User: What chemical problem does this site on the Pseudomonas DUF4398 domain-containing protein pose for a nanobody?

Expert: The site is mostly helical, with nonpolar side chains interspersed among charged and amide groups. A binder has to cover greasy surface while leaving the polar groups access to partners or water. The structures here are modelled, so every effect on binding is a prediction rather than a measurement.

User: The target sequence is: MNIQRITSRARFSVGTLVIAAALSACAGAPIPDQQVSLSKDVVNRAVSAEAPQYAPLEMQAAQDKMFLIERALGEKNYPQARLLAEQIEVDANLAERKARTLK

The starting nanobody is: EVQLVESGGGLVQPGGSLRLSCTTSTSLSNILYMGWYRQAPGKQRELVASILKNGKTSYADSMKGRFTISRDNARNTVFLEMNNLTTEDTAVYYCNAWVRQRSGLTLNYWGQGTQVTVSS

A model of the two together, with the target as the first chain:
């Protein structure tokens, strides 16, 4: 009587934690502060490597996305802002590598 | 909003010299990269010279040591000294800057341009 009820309560508690974890995973997307900050740093590094001179197309692509990030953040479209930040990193890393190669 | 204003253009004879200025509305300490570009009629815009925040300068090969980029941080001004000018140097000259904002974003700005005409 008491042993089975105790065992059932313990297993029911484990099931409750699983449900709570699933609901937490369905919460709205977080503000992508770290990814946005990294994208800014990568752009600055590319500029300091003279990428505007040697990789102007890649730098323009990165800058266009930086304007789009500001709009996405203002609209609280955080999944889009994170995606744009990742794309900026790709563009700026390519620009930096191109600049270092063509010097 | 950052503003760039070019000045110092004009008419000059072949073999002459001009000094262009680009005055910025922000401290040069905020500028990671400044470049002088030019566009002649019917041609694509091309880089002339650039200067990084750390003072490193670079020049397009076609300038052949005739042009010098420099700056005056106290006056928020970047210069292009152009010597031994030829008719092939006739163009609108633009300054361009990549400026770090307080937000951490680095944005690109262009001036309106200044005309340089080399004619006998």
């Amino acid at each position: 009587m008491n042993i089975q009820r105790i065992t059932s309560r313990a297993r029911f508690s484990v099931g409750t934690l699983v449900i709570a974890a699933a609901l937490s995973a369905c919460a709205g997307a977080p503000i992508p502060d770290q990814q946005v900050s990294l994208s800014k740093d990568v752009v600055n590094r590319a500029v300091s490597a003279e990428a505007p001179q040697y990789a102007p197309l890649e730098m323009q692509a990165a800058q266009d996305k930086m304007f789009l990030i500001e709009r996405a953040l203002g609209e609280k479209n955080y999944p889009q802002a994170r995606l744009l930040a990742e794309q900026i990193e790709v563009d700026a890393n390519l620009a930096e590598r191109k600049a270092r190669t063509l010097k | 909003e950052v503003q760039l204003v070019e000045s110092g253009g004009g008419l000059v004879q072949p073999g002459g010299s001009l000094r262009l200025s680009c005055t910025t509305s922000t401290s040069l300490s905020n500028i990671l990269y400044m470049g002088w570009y030019r566009q002649a009629p019917g041609k694509q815009r091309e880089l002339v010279a650039s200067i990084l925040k750390n003072g490193k300068t670079s020049y397009a090969d076609s300038m052949k040591g005739r042009f010098t980029i420099s700056r005056d941080n106290a006056r928020n001004t970047v210069f292009l000294e152009m010597n031994n000018l030829t008719t092939e140097d006739t163009a609108v000259y633009y300054c361009n800057a990549w400026v770090r904002q307080r937000s951490g974003l680095t944005l690109n700005y262009w001036g309106q341009g200044t005309q340089v005409t080399v004619s006998s």

Numbering runs sequentially along each chain, without an antibody scheme. Is the variant with S to T at position 50 and S to N at position 103 expected to bind less well than the start?

Expert: No, comparable binding is predicted, so the start remains the running best. In CDR3, N103 keeps the backbone hydrogen bond to target K40 and adds a bond to target E70. In CDR2, T50 loses serine's hydrogen bond to target Q53, and binder S58 loses its bond to target E50. Gains and losses may cancel.

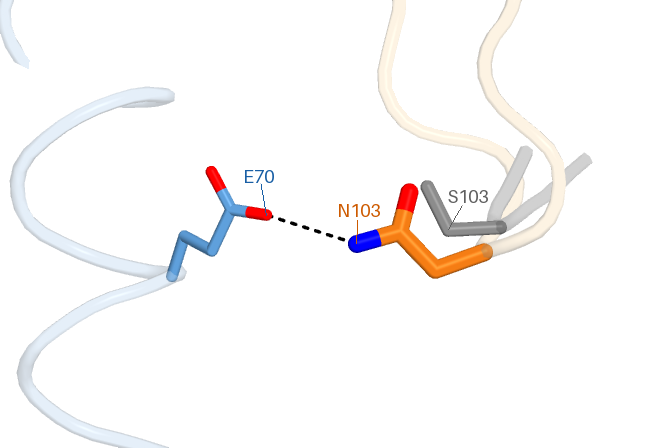
S to N at position 103 beside target E70, with the old side chain gray, the new one orange and target residues blue. Here and below, any dashes link polar atoms that lie close in one sampled model; the description keeps to bonds found in a majority of the models.

User: After L to Y at position 52 and T to V at position 106, is the binder predicted to bind more or less avidly?

Expert: Far less avidly, the prediction suggests, and no reliable pose emerges. In the start, CDR2's L52 rests against target S48 and E50, while CDR3's T106 hydrogen-bonds to target N44. Tyrosine may be too bulky, and valine lacks threonine's hydroxyl, but neither edit can be blamed alone.

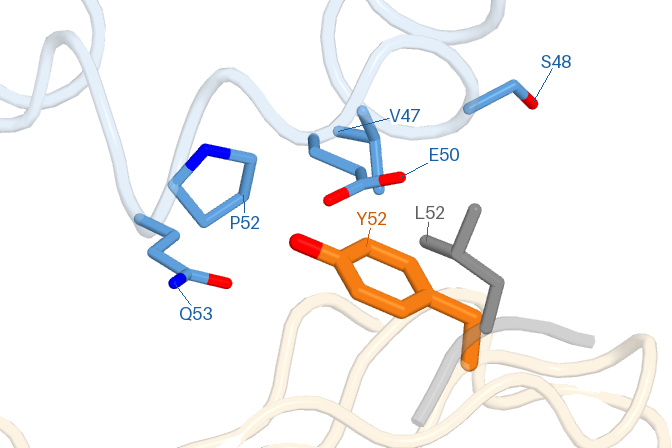
L to Y at position 52, with target V47, S48, E50, P52 and Q53.

User: Is the variant with L to G at position 107 predicted to be worse at binding than the running best?

Expert: Yes, it is predicted to be worse. This CDR3 leucine lies against target F67, whereas glycine only grazes target Q63. Binder Y33 picks up contact with target V47, but that apparently fails to make up for the lost hydrophobic packing.

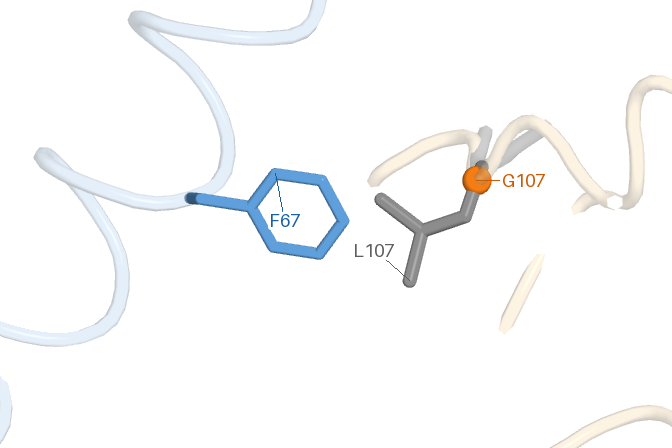
L to G at position 107, beside target F67.

User: Would weaker binding be expected with L to Y at position 32 and N to Y at position 108?

Expert: Yes, much weaker binding is predicted, with no dependable pose. Originally, CDR1's L32 sits against target N44 and V47, and CDR3's N108 hydrogen-bonds to target Q63 through the backbone. Either new ring might crowd the interface, though without a pose that is conjecture.

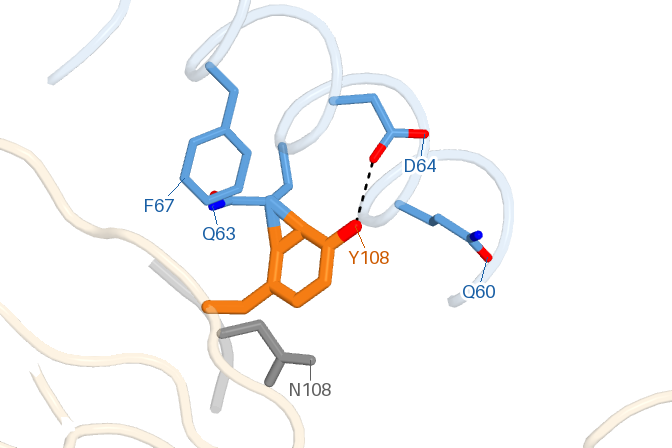
N to Y at position 108, with target Q60, Q63, D64 and F67.

User: After L to F at position 105 and T to I at position 106, is the modelled binding more or less avid?

Expert: More avid, as modelled, and both edits enter the running best. In CDR3, L105 touches target K40, M66 and E70; phenylalanine keeps these and reaches V36, I69 and L73 too. I106 trades the hydrogen bond to target N44 for packing against V43 and N44. The pair seems to cover more nonpolar helix surface, although their shares cannot be separated.

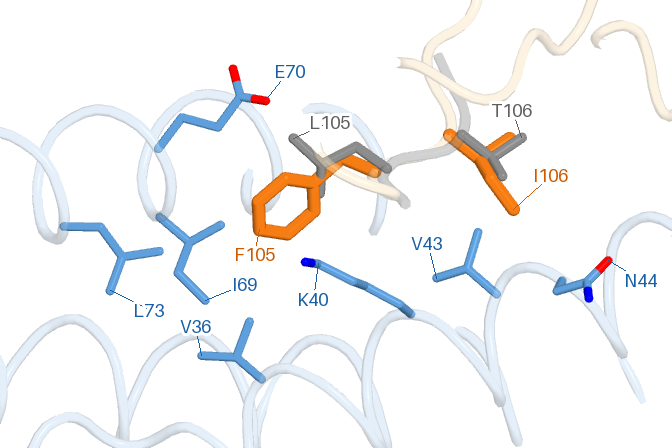
L to F at position 105 and T to I at position 106, with target V36, K40, V43, N44, I69, E70 and L73.

User: On this background, is the variant with L to G at position 107 worse than the running best?

Expert: No, it is predicted to be better, and G107 is carried forward. Contact with target F67 again gives way to a light touch on Q63, but now binder Y33 gains a hydrogen bond to target Q53. The same edit thus has opposite effects on different backgrounds. Perhaps glycine's flexibility helps the loop settle once F105 and I106 anchor it; the contacts alone don't establish that.

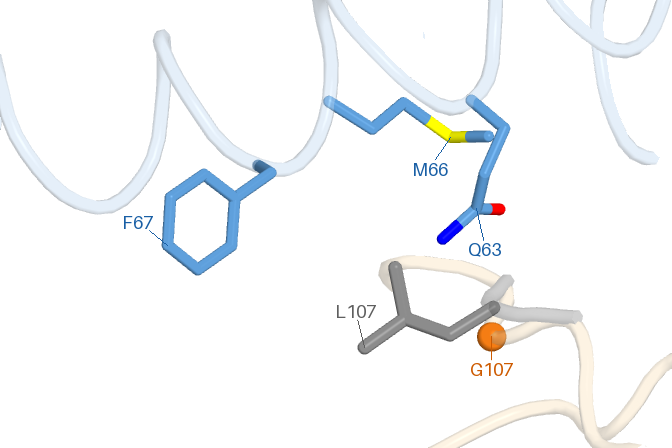
L to G at position 107, with target Q63, M66 and F67.

User: Would the variant with L to W at position 32 and S to R at position 58 be expected to bind less well?

Expert: Yes, far weaker binding is predicted. W32 keeps leucine's contact with target N44 but loses V47. R58 replaces serine's hydrogen bond to target E50 with a salt bridge, yet brings positive charge near target K103. The bond from binder Y33 to target Q53 also disappears. Extra bulk and repulsion plausibly outweigh the new ion pair.

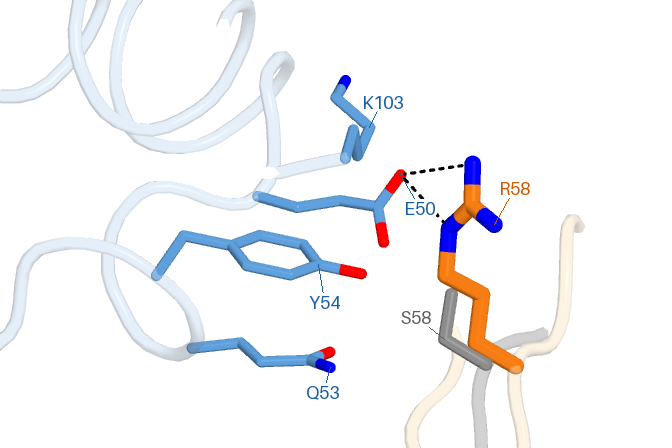
S to R at position 58, with target E50, Q53, Y54 and K103.

User: After S to N at position 103 alone, is the binder predicted to bind more or less avidly?

Expert: Apparently neither; predicted binding looks about the same, and serine stays. Asparagine retains the backbone bond to target K40 and again bonds to target E70. An exposed hydrogen bond competes with water, which may be why it adds so little.

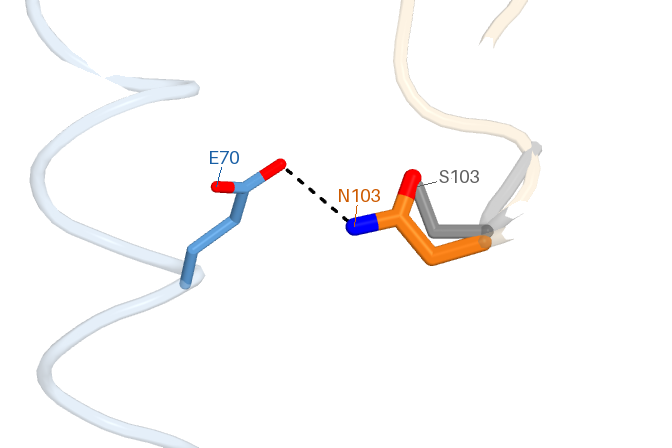
S to N at position 103, beside target E70.

User: Is the variant with I to V at position 31 and M to V at position 34 worse than the running best?

Expert: No, it is computed to be better, and both valines are kept. Neither CDR1 position has a lasting target contact before or after. Binder Y33, which lies between them, gains packing on target V47, so the smaller side chains may help position the loop. Any benefit appears indirect and belongs to the pair.

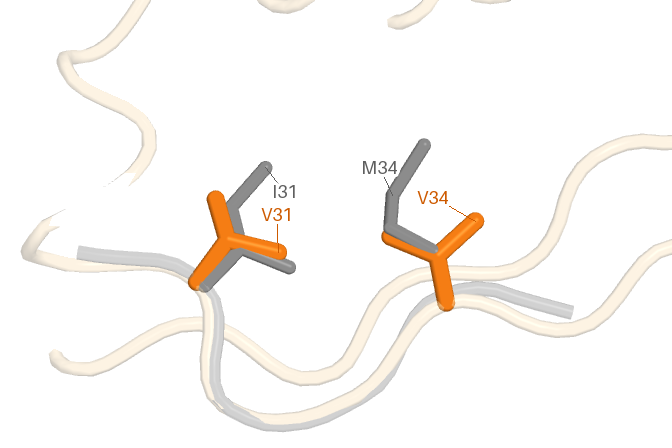
I to V at position 31 and M to V at position 34, with no target residue close enough to be drawn.

User: Would weaker binding be expected with Y to L at position 33 and R to P at position 100?

Expert: Yes, a large drop is predicted. L33 still meets target V47 and P52 but loses tyrosine's packing and hydrogen bond with Q53. In CDR3, R100 only brushes target N44, and proline makes no stable contact. Proline also restricts the backbone, which could explain why binder N108 loses its bond to target Q63. Either edit may be costly.

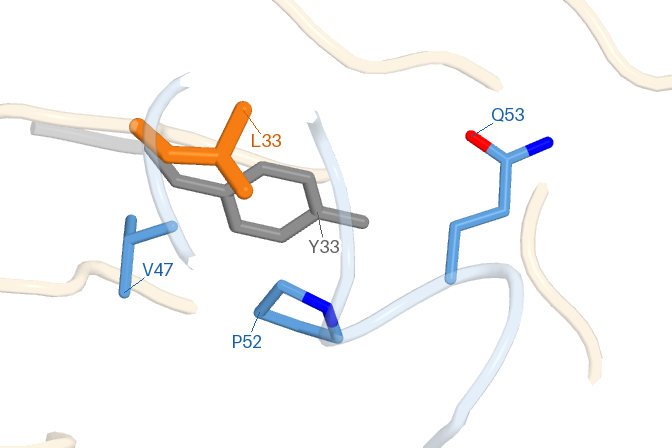
Y to L at position 33, with target V47, P52 and Q53.

User: After F to I at position 105 and G to L at position 107, is the computed binding more or less avid?

Expert: Less avid, according to the prediction. I105 holds on to target K40, M66 and E70 but falls short of V36, I69 and L73. L107 packs against target Q63 without regaining F67, and binder N108 adds a hydrogen bond to Q63. Those gains seem insufficient to replace the ring's reach, though leucine may itself hinder the loop.

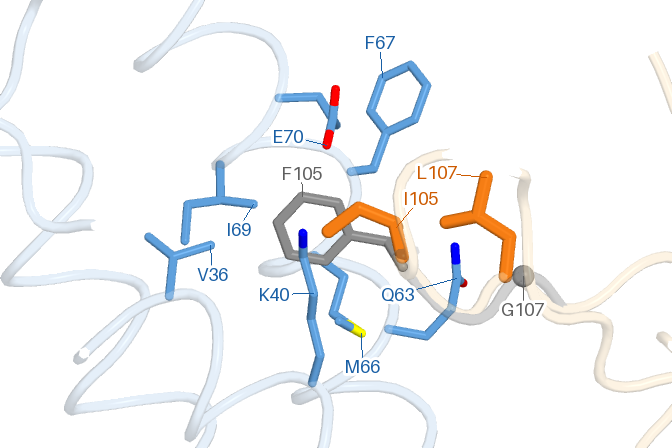
F to I at position 105 and G to L at position 107, with target V36, K40, Q63, M66, F67, I69 and E70.

User: Is the variant with S to N at position 58 and F to L at position 105 worse than the running best?

Expert: Yes, it is predicted to be much worse. N58 preserves the hydrogen bond to target E50 and adds one to Y54. L105, like isoleucine, misses target V36, I69 and L73, and binder S103 loses a bond it makes to target E70 in the running best. Reduced hydrophobic coverage is the likelier cause, but N58 is not tested alone.

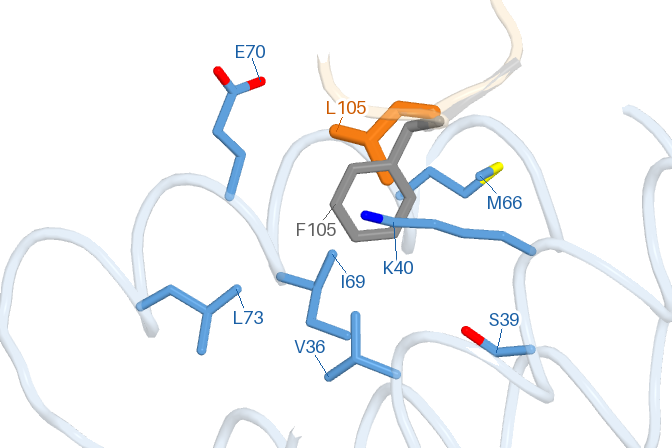
F to L at position 105, with target V36, S39, K40, M66, I69, E70 and L73.

User: Would the variant with Y to F at position 33 and I to V at position 106 be expected to bind less well?

Expert: Yes, weaker binding is predicted. F33 remains against target P52 and Q53, but it has no hydroxyl to bond with Q53 and loses contact with V47. V106 reaches target V43 but no longer N44. Each edit trims only a small group, which suggests a close fit at one or both positions.

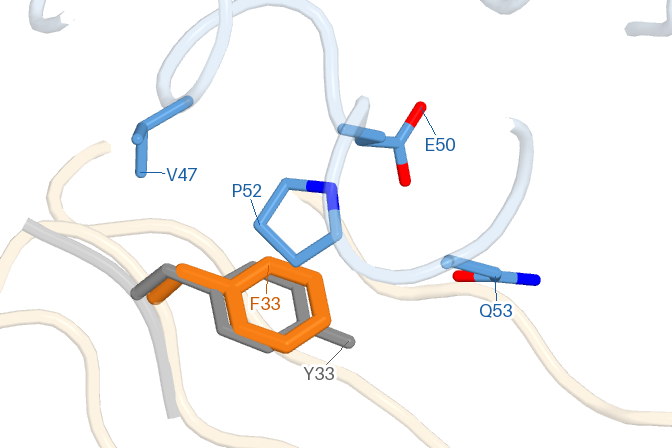
Y to F at position 33, with target V47, E50, P52 and Q53.

User: After K to E at position 56 and F to G at position 105, is the binder predicted to bind more or less avidly?

Expert: Far less avidly, as modelled, and the pose shifts. CDR2's K56 forms a salt bridge with target E50, despite lying near target K103. Glutamate instead puts like charge beside E50, while hydrogen-bonding to target Y54 and, through the backbone, Q53. G105 gives up the ring's whole patch and merely skims target N44. Repulsion and a missing anchor probably both contribute.

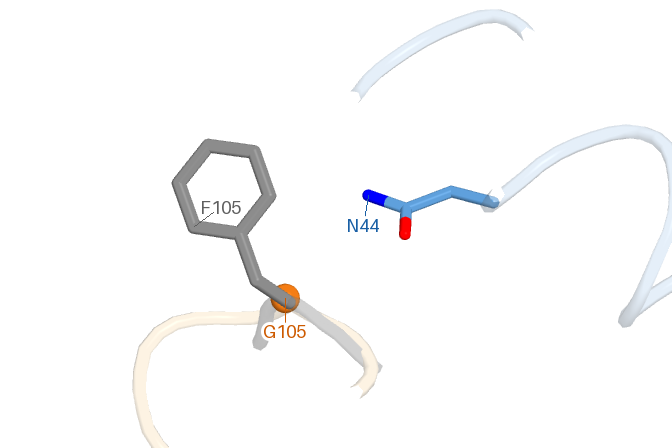
F to G at position 105 near target N44, with the old binder laid onto the new pose.

User: Is the variant with R to Q at position 100 and F to G at position 105 worse than the running best?

Expert: Yes, it is predicted to be far worse. Q100 turns a glancing contact with target N44 into a hydrogen bond. G105, however, scarcely reaches target K40 and M66, and binder S103 loses its bond to target E70. With K56 intact here, the result strengthens the inference that the ring at 105 matters.

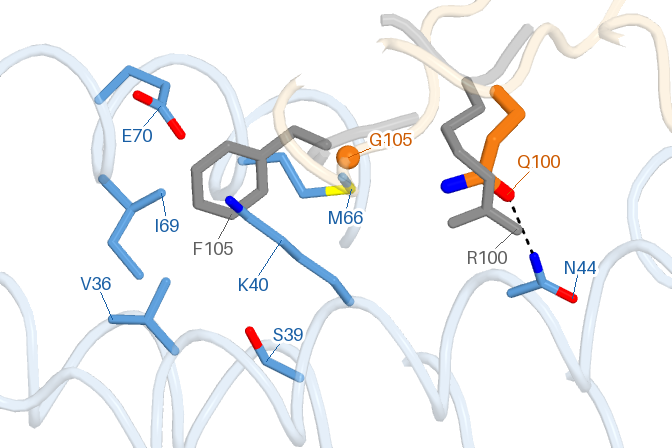
F to G at position 105 and R to Q at position 100, with target V36, S39, K40, N44, M66, I69 and E70.

User: Would weaker binding be expected with L to H at position 32 and Q to K at position 101?

Expert: Yes, weaker binding is predicted. The more polar H32 loses target N44 and hardly meets V47. CDR3's K101 makes a salt bridge with target E70, which glutamine only brushes. Meanwhile, binder Y33 loses its contact with target V47 and its bond to Q53, and binder F105 slips off target L73. The ion pair apparently cannot offset the looser packing.

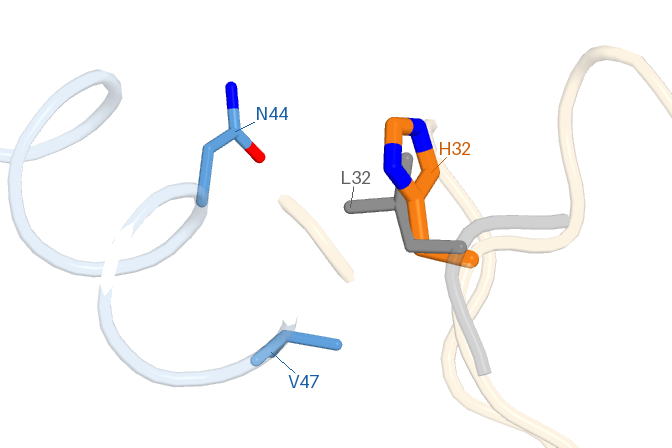
L to H at position 32, with target N44 and V47.

User: Which design is best overall?

Expert: The one carrying V31, V34, F105, I106 and G107. It is predicted to bind far better than the start, with a confidently modelled interface.

Its sequence is: EVQLVESGGGLVQPGGSLRLSCTTSTSLSNVLYVGWYRQAPGKQRELVASILKNGKTSYADSMKGRFTISRDNARNTVFLEMNNLTTEDTAVYYCNAWVRQRSGFIGNYWGQGTQVTVSS

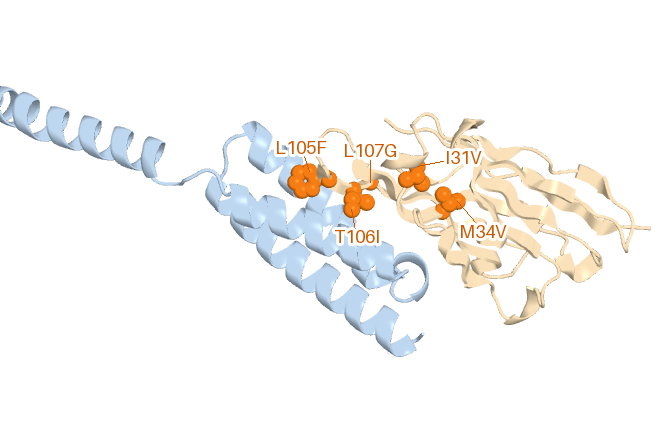
The whole final complex, with the target pale blue, the binder pale orange and side chains that differ from the start as orange spheres.

User: What does this target want from a binder?

Expert: The predictions favor a hydrophobic CDR3 anchor: an aromatic ring at binder position 105 spanning target V36, M66, I69 and L73, with isoleucine at 106 against V43 and N44. Binder W98, never varied, covers target V47, P52, M59 and Q63. Glycine at 107 is favored only once F105 and I106 are present.

In CDR1, they favor leucine at 32 against target N44 and V47, and tyrosine at 33, whose ring packs while its hydroxyl can bond to target Q53. Valines at 31 and 34 seem to offer indirect support. In CDR2, the favored design keeps L52 against target S48, a positive charge at 56 for target E50, and serines at 50 and 58 bonding to target Q53 and E50.

The predictions argue against shrinking position 105, putting rings at 32 or placing negative charge beside target E50, though these lessons come from paired edits. Extra hydrogen bonds or salt bridges bring no predicted gain in the variants that give up close packing.